Side-chain changes in a nanobody designed against a PIN domain nuclease

The target was the PIN domain nuclease of a bacterial toxin-antitoxin system.

Target sequence: MRLLLDTHVALWVRVDAPELPDAFRQALLDPGNEPLVSTISLAEIAVKKAVGKLALDQDFRVGLGAVGLDELPFTGAHASALDVLPLLHRDPFDRMLVAQAIAEDLTFLTVDEQCLRYDVRRL

Starting nanobody, numbered sequentially along the chain: EVQLVESGGGVVQPGGSLRLSCVASRINFGLQDMAWYRQTPGNQRDWLATIPDNGITIYADSVKGRFTVSRDNAKNTVYLQMNSLRPEDTALYYCRDWWLDYWGQGTLVTVSS

The predicted pose of the binder on its target:
């Protein structure tokens, strides 16, 4: 399965946080799965750092390969998927991630119940 | 810089309940993802729960079902409701801003007869 991690899950994996659910950890360890981080999550992290909301010691992007995460570019086709996405979630980054997951038929790893109100594939 | 102040600690009997508060001040952008930890002397801080700004609260297995985290964003406050307390819950309890890695000074909880 191609797994799209939301920004929280991606950070939890990157820093080995105890918050990472065991079901997600097992799915990420399965060599049959392909874990992906959207470039939207990279942008969200950069925005948080720029406004002083995140103190991350390392460049988040540089360490992705070491923890088995690959980047997935956010495209114009993914942006177009937002046109039909119902307004169930107010966070624009989360809405872009959901739209990307639906457009690419990805399994979306999130603990955000607002994101799970969408018709998106999940574990 | 953000300041976190925990309060509500005290002495309770086994089986009792206690509610802790964590008030954040000097925040320019509101309350973010907040977490509760506890520490006994000579040990590392144990993670208990995290309440995201948006999403489901996540609990460590050791406290699931007994502890409940809630937040009041208008007051920049996070709460830890502790029920069915046991002597092994005796610890210094900290709140943390997860994104900024800021910690409070802690509030002491003692569970004893």
């Amino acid at each position: 399965m191609r797994l799209l991690l939301d920004t929280h899950v991606a950070l939890w994996v990157r820093v080995d946080a105890p918050e990472l659910p065991d079901a997600f950890r097992q799915a990420l360890l399965d060599p049959g799965n392909e874990p992906l981080v959207s470039t939207i999550s990279l942008a969200e992290i950069a925005v948080k750092k720029a406004v002083g909301k995140l103190a991350l010691d390392q460049d988040f992007r540089v360490g992705l390969g070491a923890v088995g995460l690959d980047e997935l570019p956010f495209t114009g086709a993914h942006a177009s998927a937002l046109d039909v996405l119902p307004l169930l979630h107010r966070d624009p980054f989360d809405r872009m991630l959901v739209a990307q997951a639906i457009a690419e038929d990805l399994t979306f790893l999130t603990v955000d119940e607002q994101c799970l109100r969408y018709d998106v594939r999940r574990l | 810089e953000v300041q976190l102040v925990e309060s509500g600690g005290g002495v309770v009997q086994p089986g009792g309940s206690l509610r802790l508060s964590c008030v954040a001040s000097r925040i320019n952008f509101g309350l973010q993802d907040m977490a509760w930890y506890r520490q006994t002397p000579g040990n590392q801080r144990d993670w208990l729960a995290t309440i995201p700004d948006n999403g489901i609260t996540i609990y460590a297995d050791s406290v699931k079902g007994r502890f409940t985290v809630s937040r009041d964003n208008a007051k920049n406050t996070v709460y830890l409701q502790m029920n069915s307390l046991r002597p092994e819950d005796t610890a210094l309890y900290y709140c943390r801003d997860w994104w900024l890695d800021y910690w409070g000074q802690g509030t002491l909880v003692t569970v004893s007869s």

All structures and effects on binding described here were computed from models of the complex, and none was measured.

The first trial, Q32Y+P52L, was predicted to improve binding greatly. In CDR1, Q32 had hydrogen-bonded to the backbone of target K53; the longer tyrosine bonded to target K48 instead and lay against both lysines. In CDR2, P52 had made no lasting contact, whereas leucine reached target H8 and W12, a helical surface suited to a nonpolar partner. Either mutation could account for the gain, and the pair became the parent for subsequent trials.

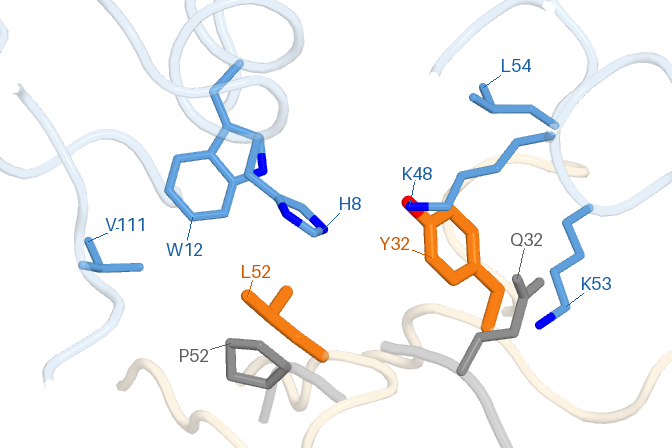
Q32Y+P52L beside target H8, W12, K48 and K53, with old side chains gray, new ones orange and target residues blue. The close-ups each come from a single predicted structure, whose polar contacts are dashed; the text follows the consensus of the predictions, so the two can differ.

L100F, in CDR3, was disfavored by the calculation. Leucine had rested on target K53 and L54, but phenylalanine met only G52, and the backbone hydrogen bond between nanobody W99 and target A55 disappeared. The rigid ring probably fitted this target loop poorly and displaced its neighbor.

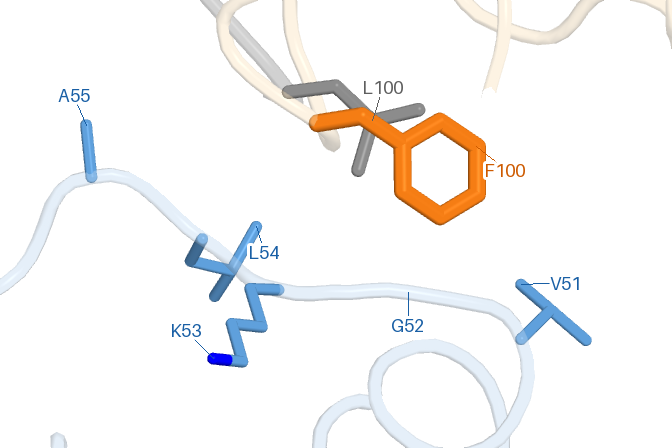
L100F near target G52, K53, L54 and A55.

L52T was also inferior to the parent by the score. Threonine retained the contact with target H8 but lost W12, suggesting that a shorter, more polar side chain could not cover both rings.

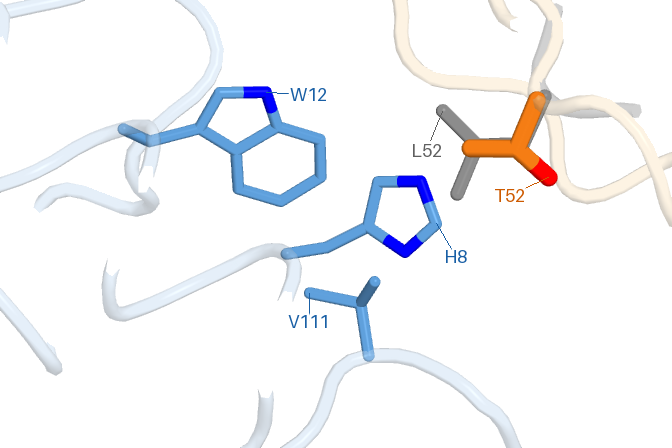
L52T with target H8 and W12.

Y32L+L52V was expected to give a weaker binder. L32 still lay against target K48 and K53 but had no hydroxyl with which to bond to K48. Valine at 52, like threonine, reached target H8 alone. Its failure to reach W12 despite being nonpolar pointed to length as the missing property.

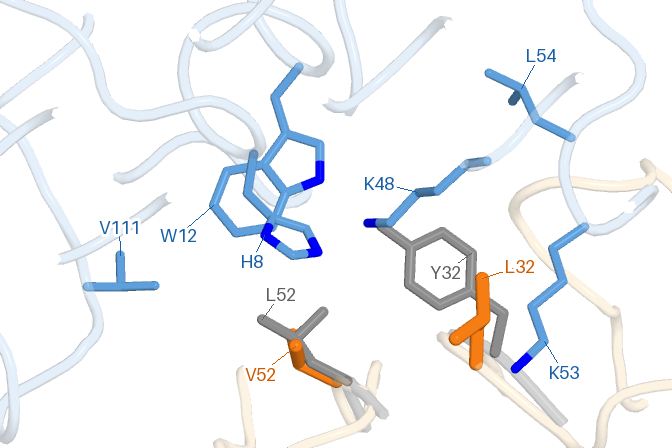
Y32L+L52V among target H8, W12, K48 and K53.

The next trial, D33S+T50S, was predicted to impair binding. In CDR1, serine only grazed target H8, to which the aspartate had hydrogen-bonded. In CDR2, S50 preserved the threonine's hydrogen bond to target E19, although framework W47 lost its own bond to that glutamate. The loss at H8 was a plausible cause, but the mutations were not tested separately.

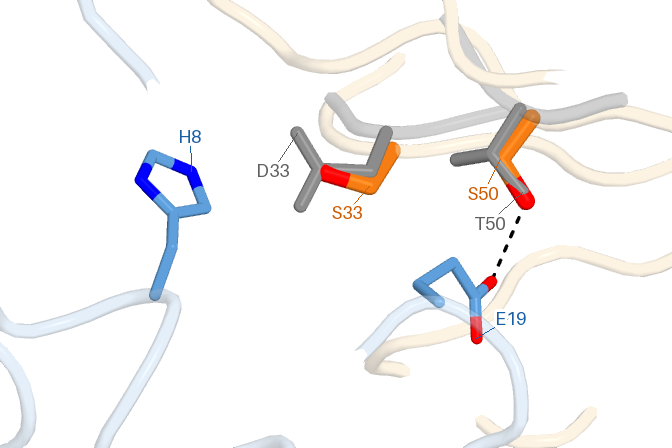
D33S+T50S with target H8 and E19.

L52V+W99I was strongly disfavored, and no reliable complex was obtained. In the parent, L52 had covered target H8 and W12, while W99 lay on L11 and L54 and made the backbone bond to A55. The earlier variant containing L52V had been less damaging, which cast suspicion on isoleucine, whose branching close to the backbone might have disturbed CDR3.

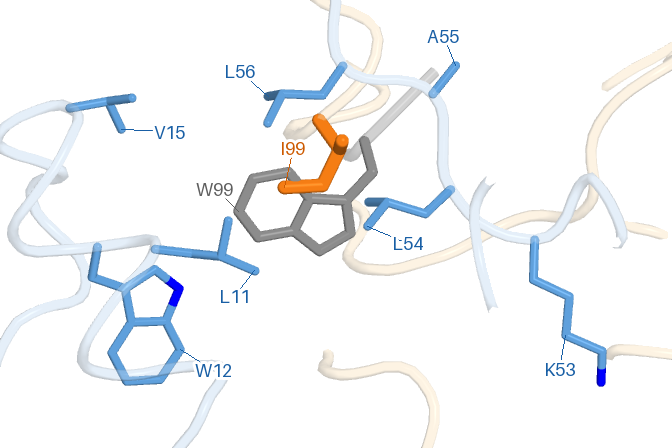
W99I beside target L11, L54 and A55.

Y32H+D33W was inferior by the score. Histidine kept none of the tyrosine's contacts with target K48 and K53. Tryptophan at 33 settled against target H8 and W12 but gave up the hydrogen bond to H8, and nanobody F29 and L100 both lost touch with target K53. The added aromatic contact apparently did not offset these losses.

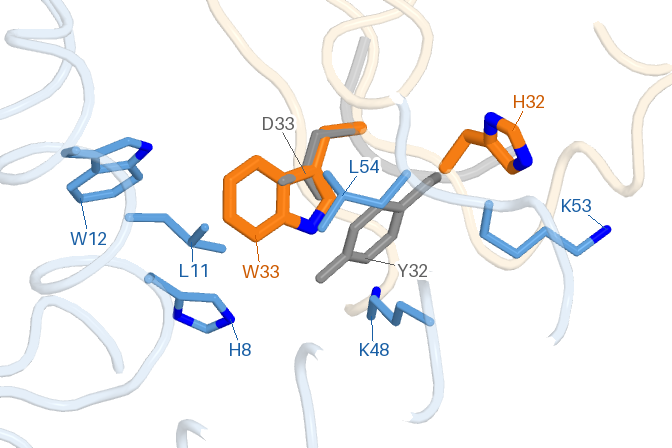
Y32H+D33W near target H8, W12, K48 and K53.

I58L+L100M was predicted to improve binding and became the new parent. In CDR2, leucine at 58 met target W12 and E19, just as isoleucine had. The visible change was at 100, where methionine extended the contact from target K53 and L54 to include G52 and A55. A flexible, unbranched chain may follow this loop particularly well, though its contribution was not isolated.

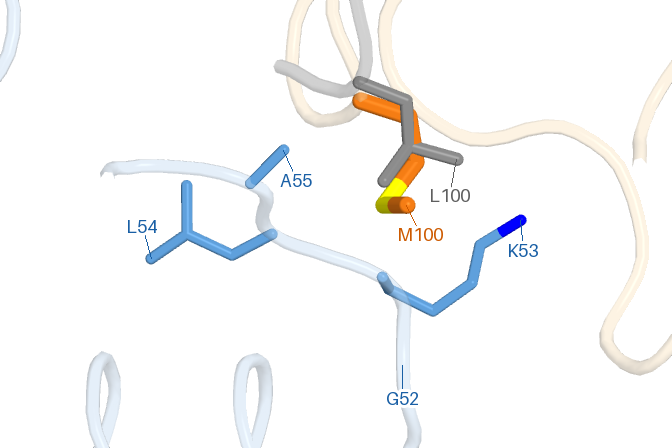
L100M alongside target G52, K53, L54 and A55.

G30K+L58G was expected to be a much weaker binder, and its placement on the target was uncertain. G30, in CDR1, had made no consistent contact, whereas glycine at 58 removed the side chain lying on target W12 and E19. That loss offered the simpler explanation, but replacing G30 could also have altered the shape of its loop.

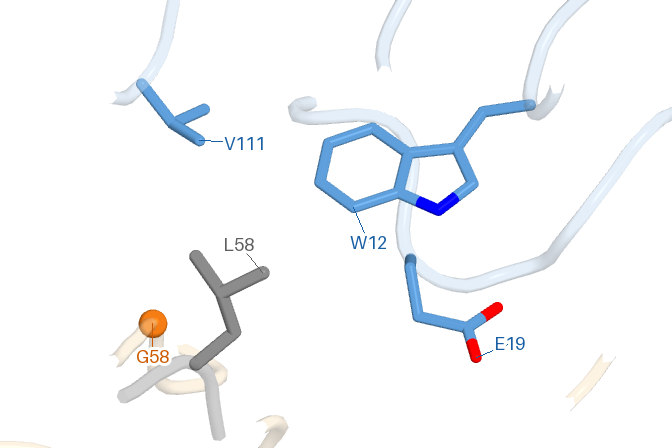
L58G with target W12 and E19.

F29V+Y32D left predicted binding essentially unchanged, and the parent was retained. In this parent, F29 touched target V51 and K53, and Y32 touched only K53. Neither replacement held a contact, even though aspartate brought a negative charge near the lysines. These CDR1 contacts therefore seemed dispensable at this stage.

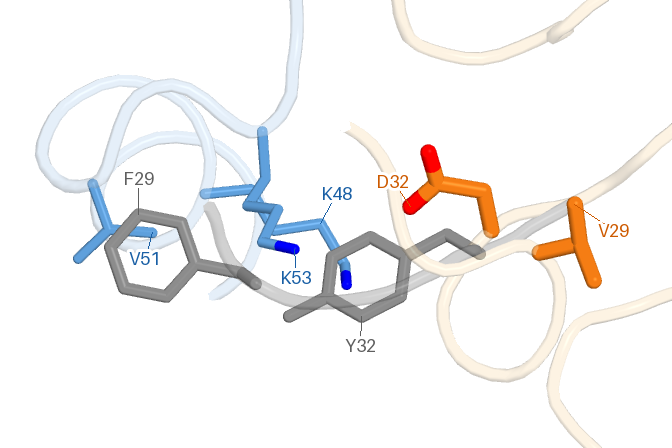
F29V+Y32D near target K48, V51 and K53.

W99D was favored by the calculation and was carried forward. Aspartate gave up the tryptophan's contacts with target L11 and K48 but kept L54 and the backbone bond to A55. Nanobody Y32 gained a hydrogen bond to the backbone of target G52, while F29 left V51. The smaller residue may have let the loops settle more closely, and its charge may have suited the nearby target lysines, although no salt bridge was seen.

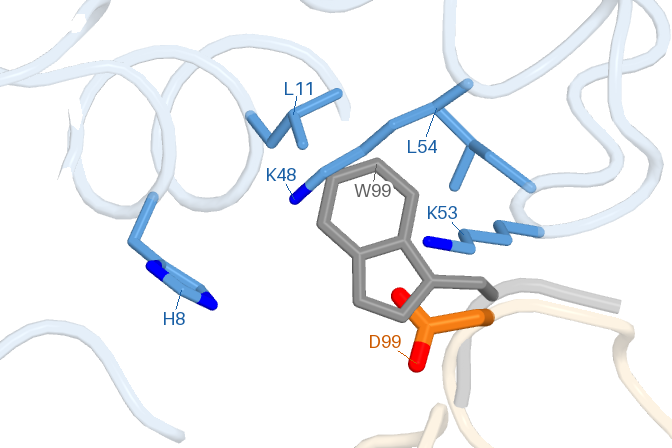
W99D among target L11, K48, K53 and L54.

I56V+D99W was predicted to impair binding. In CDR2, valine kept target D112 but lost V111. The restored tryptophan spread over target L11, W12, V15, L54 and L56, yet nanobody Y32 lost its bond to target G52 and nanobody W98 lost contact with target W12. Broader contact at 99 was thus no guarantee of a better design, although I56V may have shared in the decline.

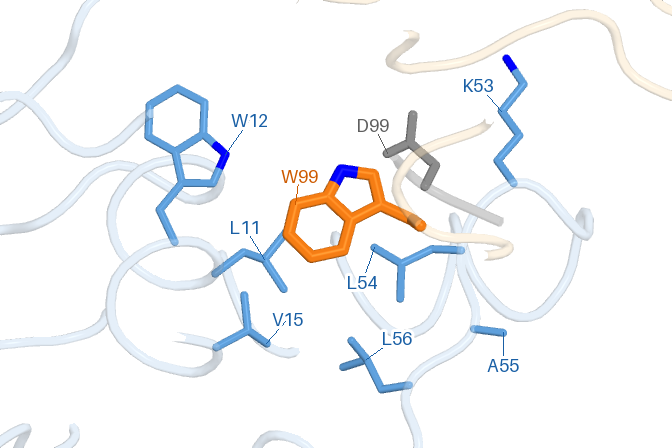
D99W beside target L11, W12, V15, L54 and L56.

D33N+L52H was far inferior by the score and yielded no dependable model of the complex. Both original residues had engaged target H8, D33 through a hydrogen bond and L52 through packing that extended to W12. Removing the charge from one and making the other polar probably undermined the same patch from both sides.

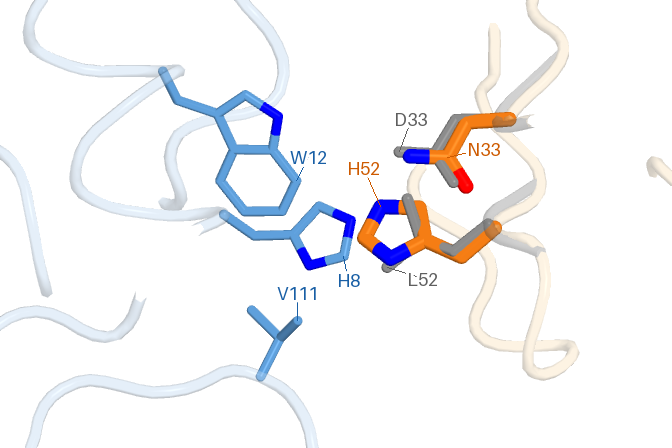
D33N+L52H overlaid on the parent's pose, with target H8 and W12.

A35E, at the end of CDR1, was predicted to impair binding severely, and the nanobody could not be placed with confidence. Alanine had only brushed target E19. Glutamate would put a larger, negatively charged group beside that carboxylate, so crowding and repulsion were both likely causes.

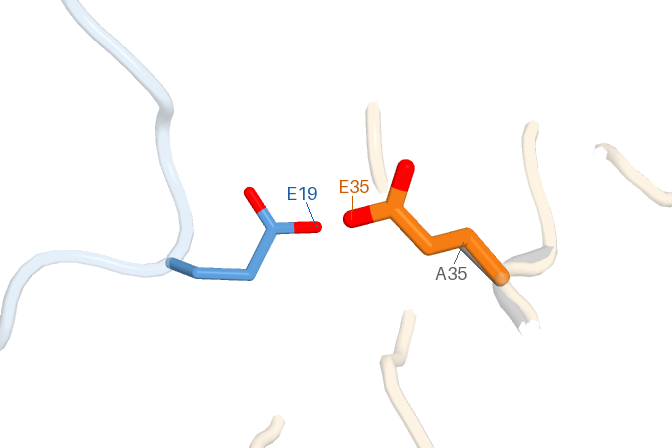
A35E overlaid on the parent's pose, with target E19.

L58V+D99W was strongly disfavored. Valine at 58 kept target E19 but no longer reached W12. Tryptophan at 99 regained target L11, and nanobody Y32 again lost its bond to target G52. The decline exceeded that of I56V+D99W, suggesting that shortening residue 58 cost more than shortening residue 56.

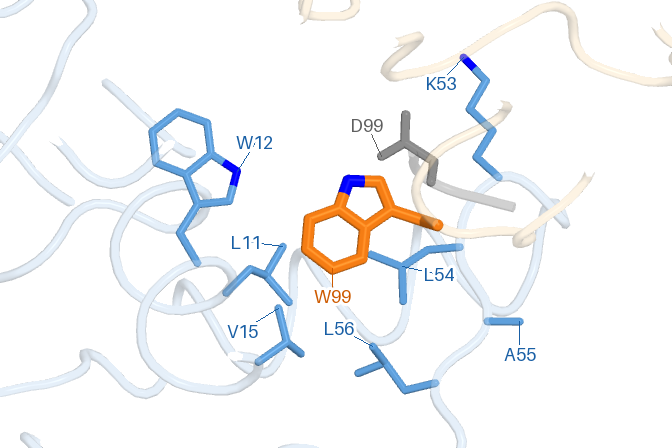
D99W with target L11, L54 and A55.

M100I was expected to give a weaker binder. Methionine had lain along target K53, L54 and A55, whereas isoleucine only skimmed that loop, and the bond from nanobody Y32 to target G52 was lost. The shorter, branched chain presumably could not follow the surface as closely.

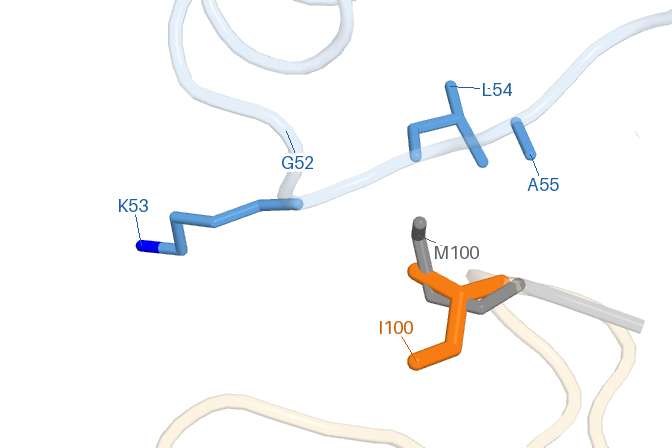
M100I near target G52, K53, L54 and A55.

The best design overall was the parent established by W99D, carrying Q32Y+P52L+I58L+W99D+L100M. It was predicted to bind much better than the starting nanobody, and its interface was modelled with confidence.

Final sequence: EVQLVESGGGVVQPGGSLRLSCVASRINFGLYDMAWYRQTPGNQRDWLATILDNGITLYADSVKGRFTVSRDNAKNTVYLQMNSLRPEDTALYYCRDWDMDYWGQGTLVTVSS

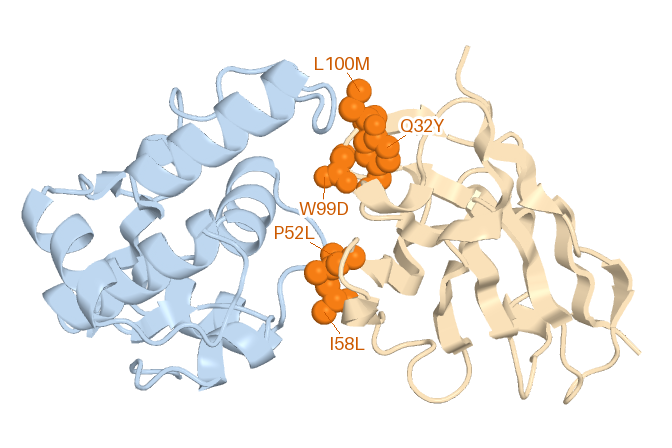
The final complex, with the target pale blue, the nanobody pale orange and the side chains that differ from the start as orange spheres.

On the target's helical face, the predictions favored nonpolar side chains long enough to reach W12, namely leucine at nanobody positions 52 and 58, with D33 hydrogen-bonded to target H8. Nanobody W47, T50 and W98 supplied hydrogen bonds to target E19, and I56 lay on target V111 and D112, although none of these was varied alone. Along the target loop from G52 to A55, the calculations favored flexible methionine at 100 and aspartate over tryptophan at 99, with the backbone bond to A55 intact. Y32 also bonded to this loop, but the evidence that it was needed was mixed.

The predictions argued against short or polar residues at nanobody position 52, shortening at 58, and phenylalanine or isoleucine at 100. Variants lacking D33 were all disfavored, though each carried another mutation. Negative charge at 35, beside target E19, was the clearest single change to avoid.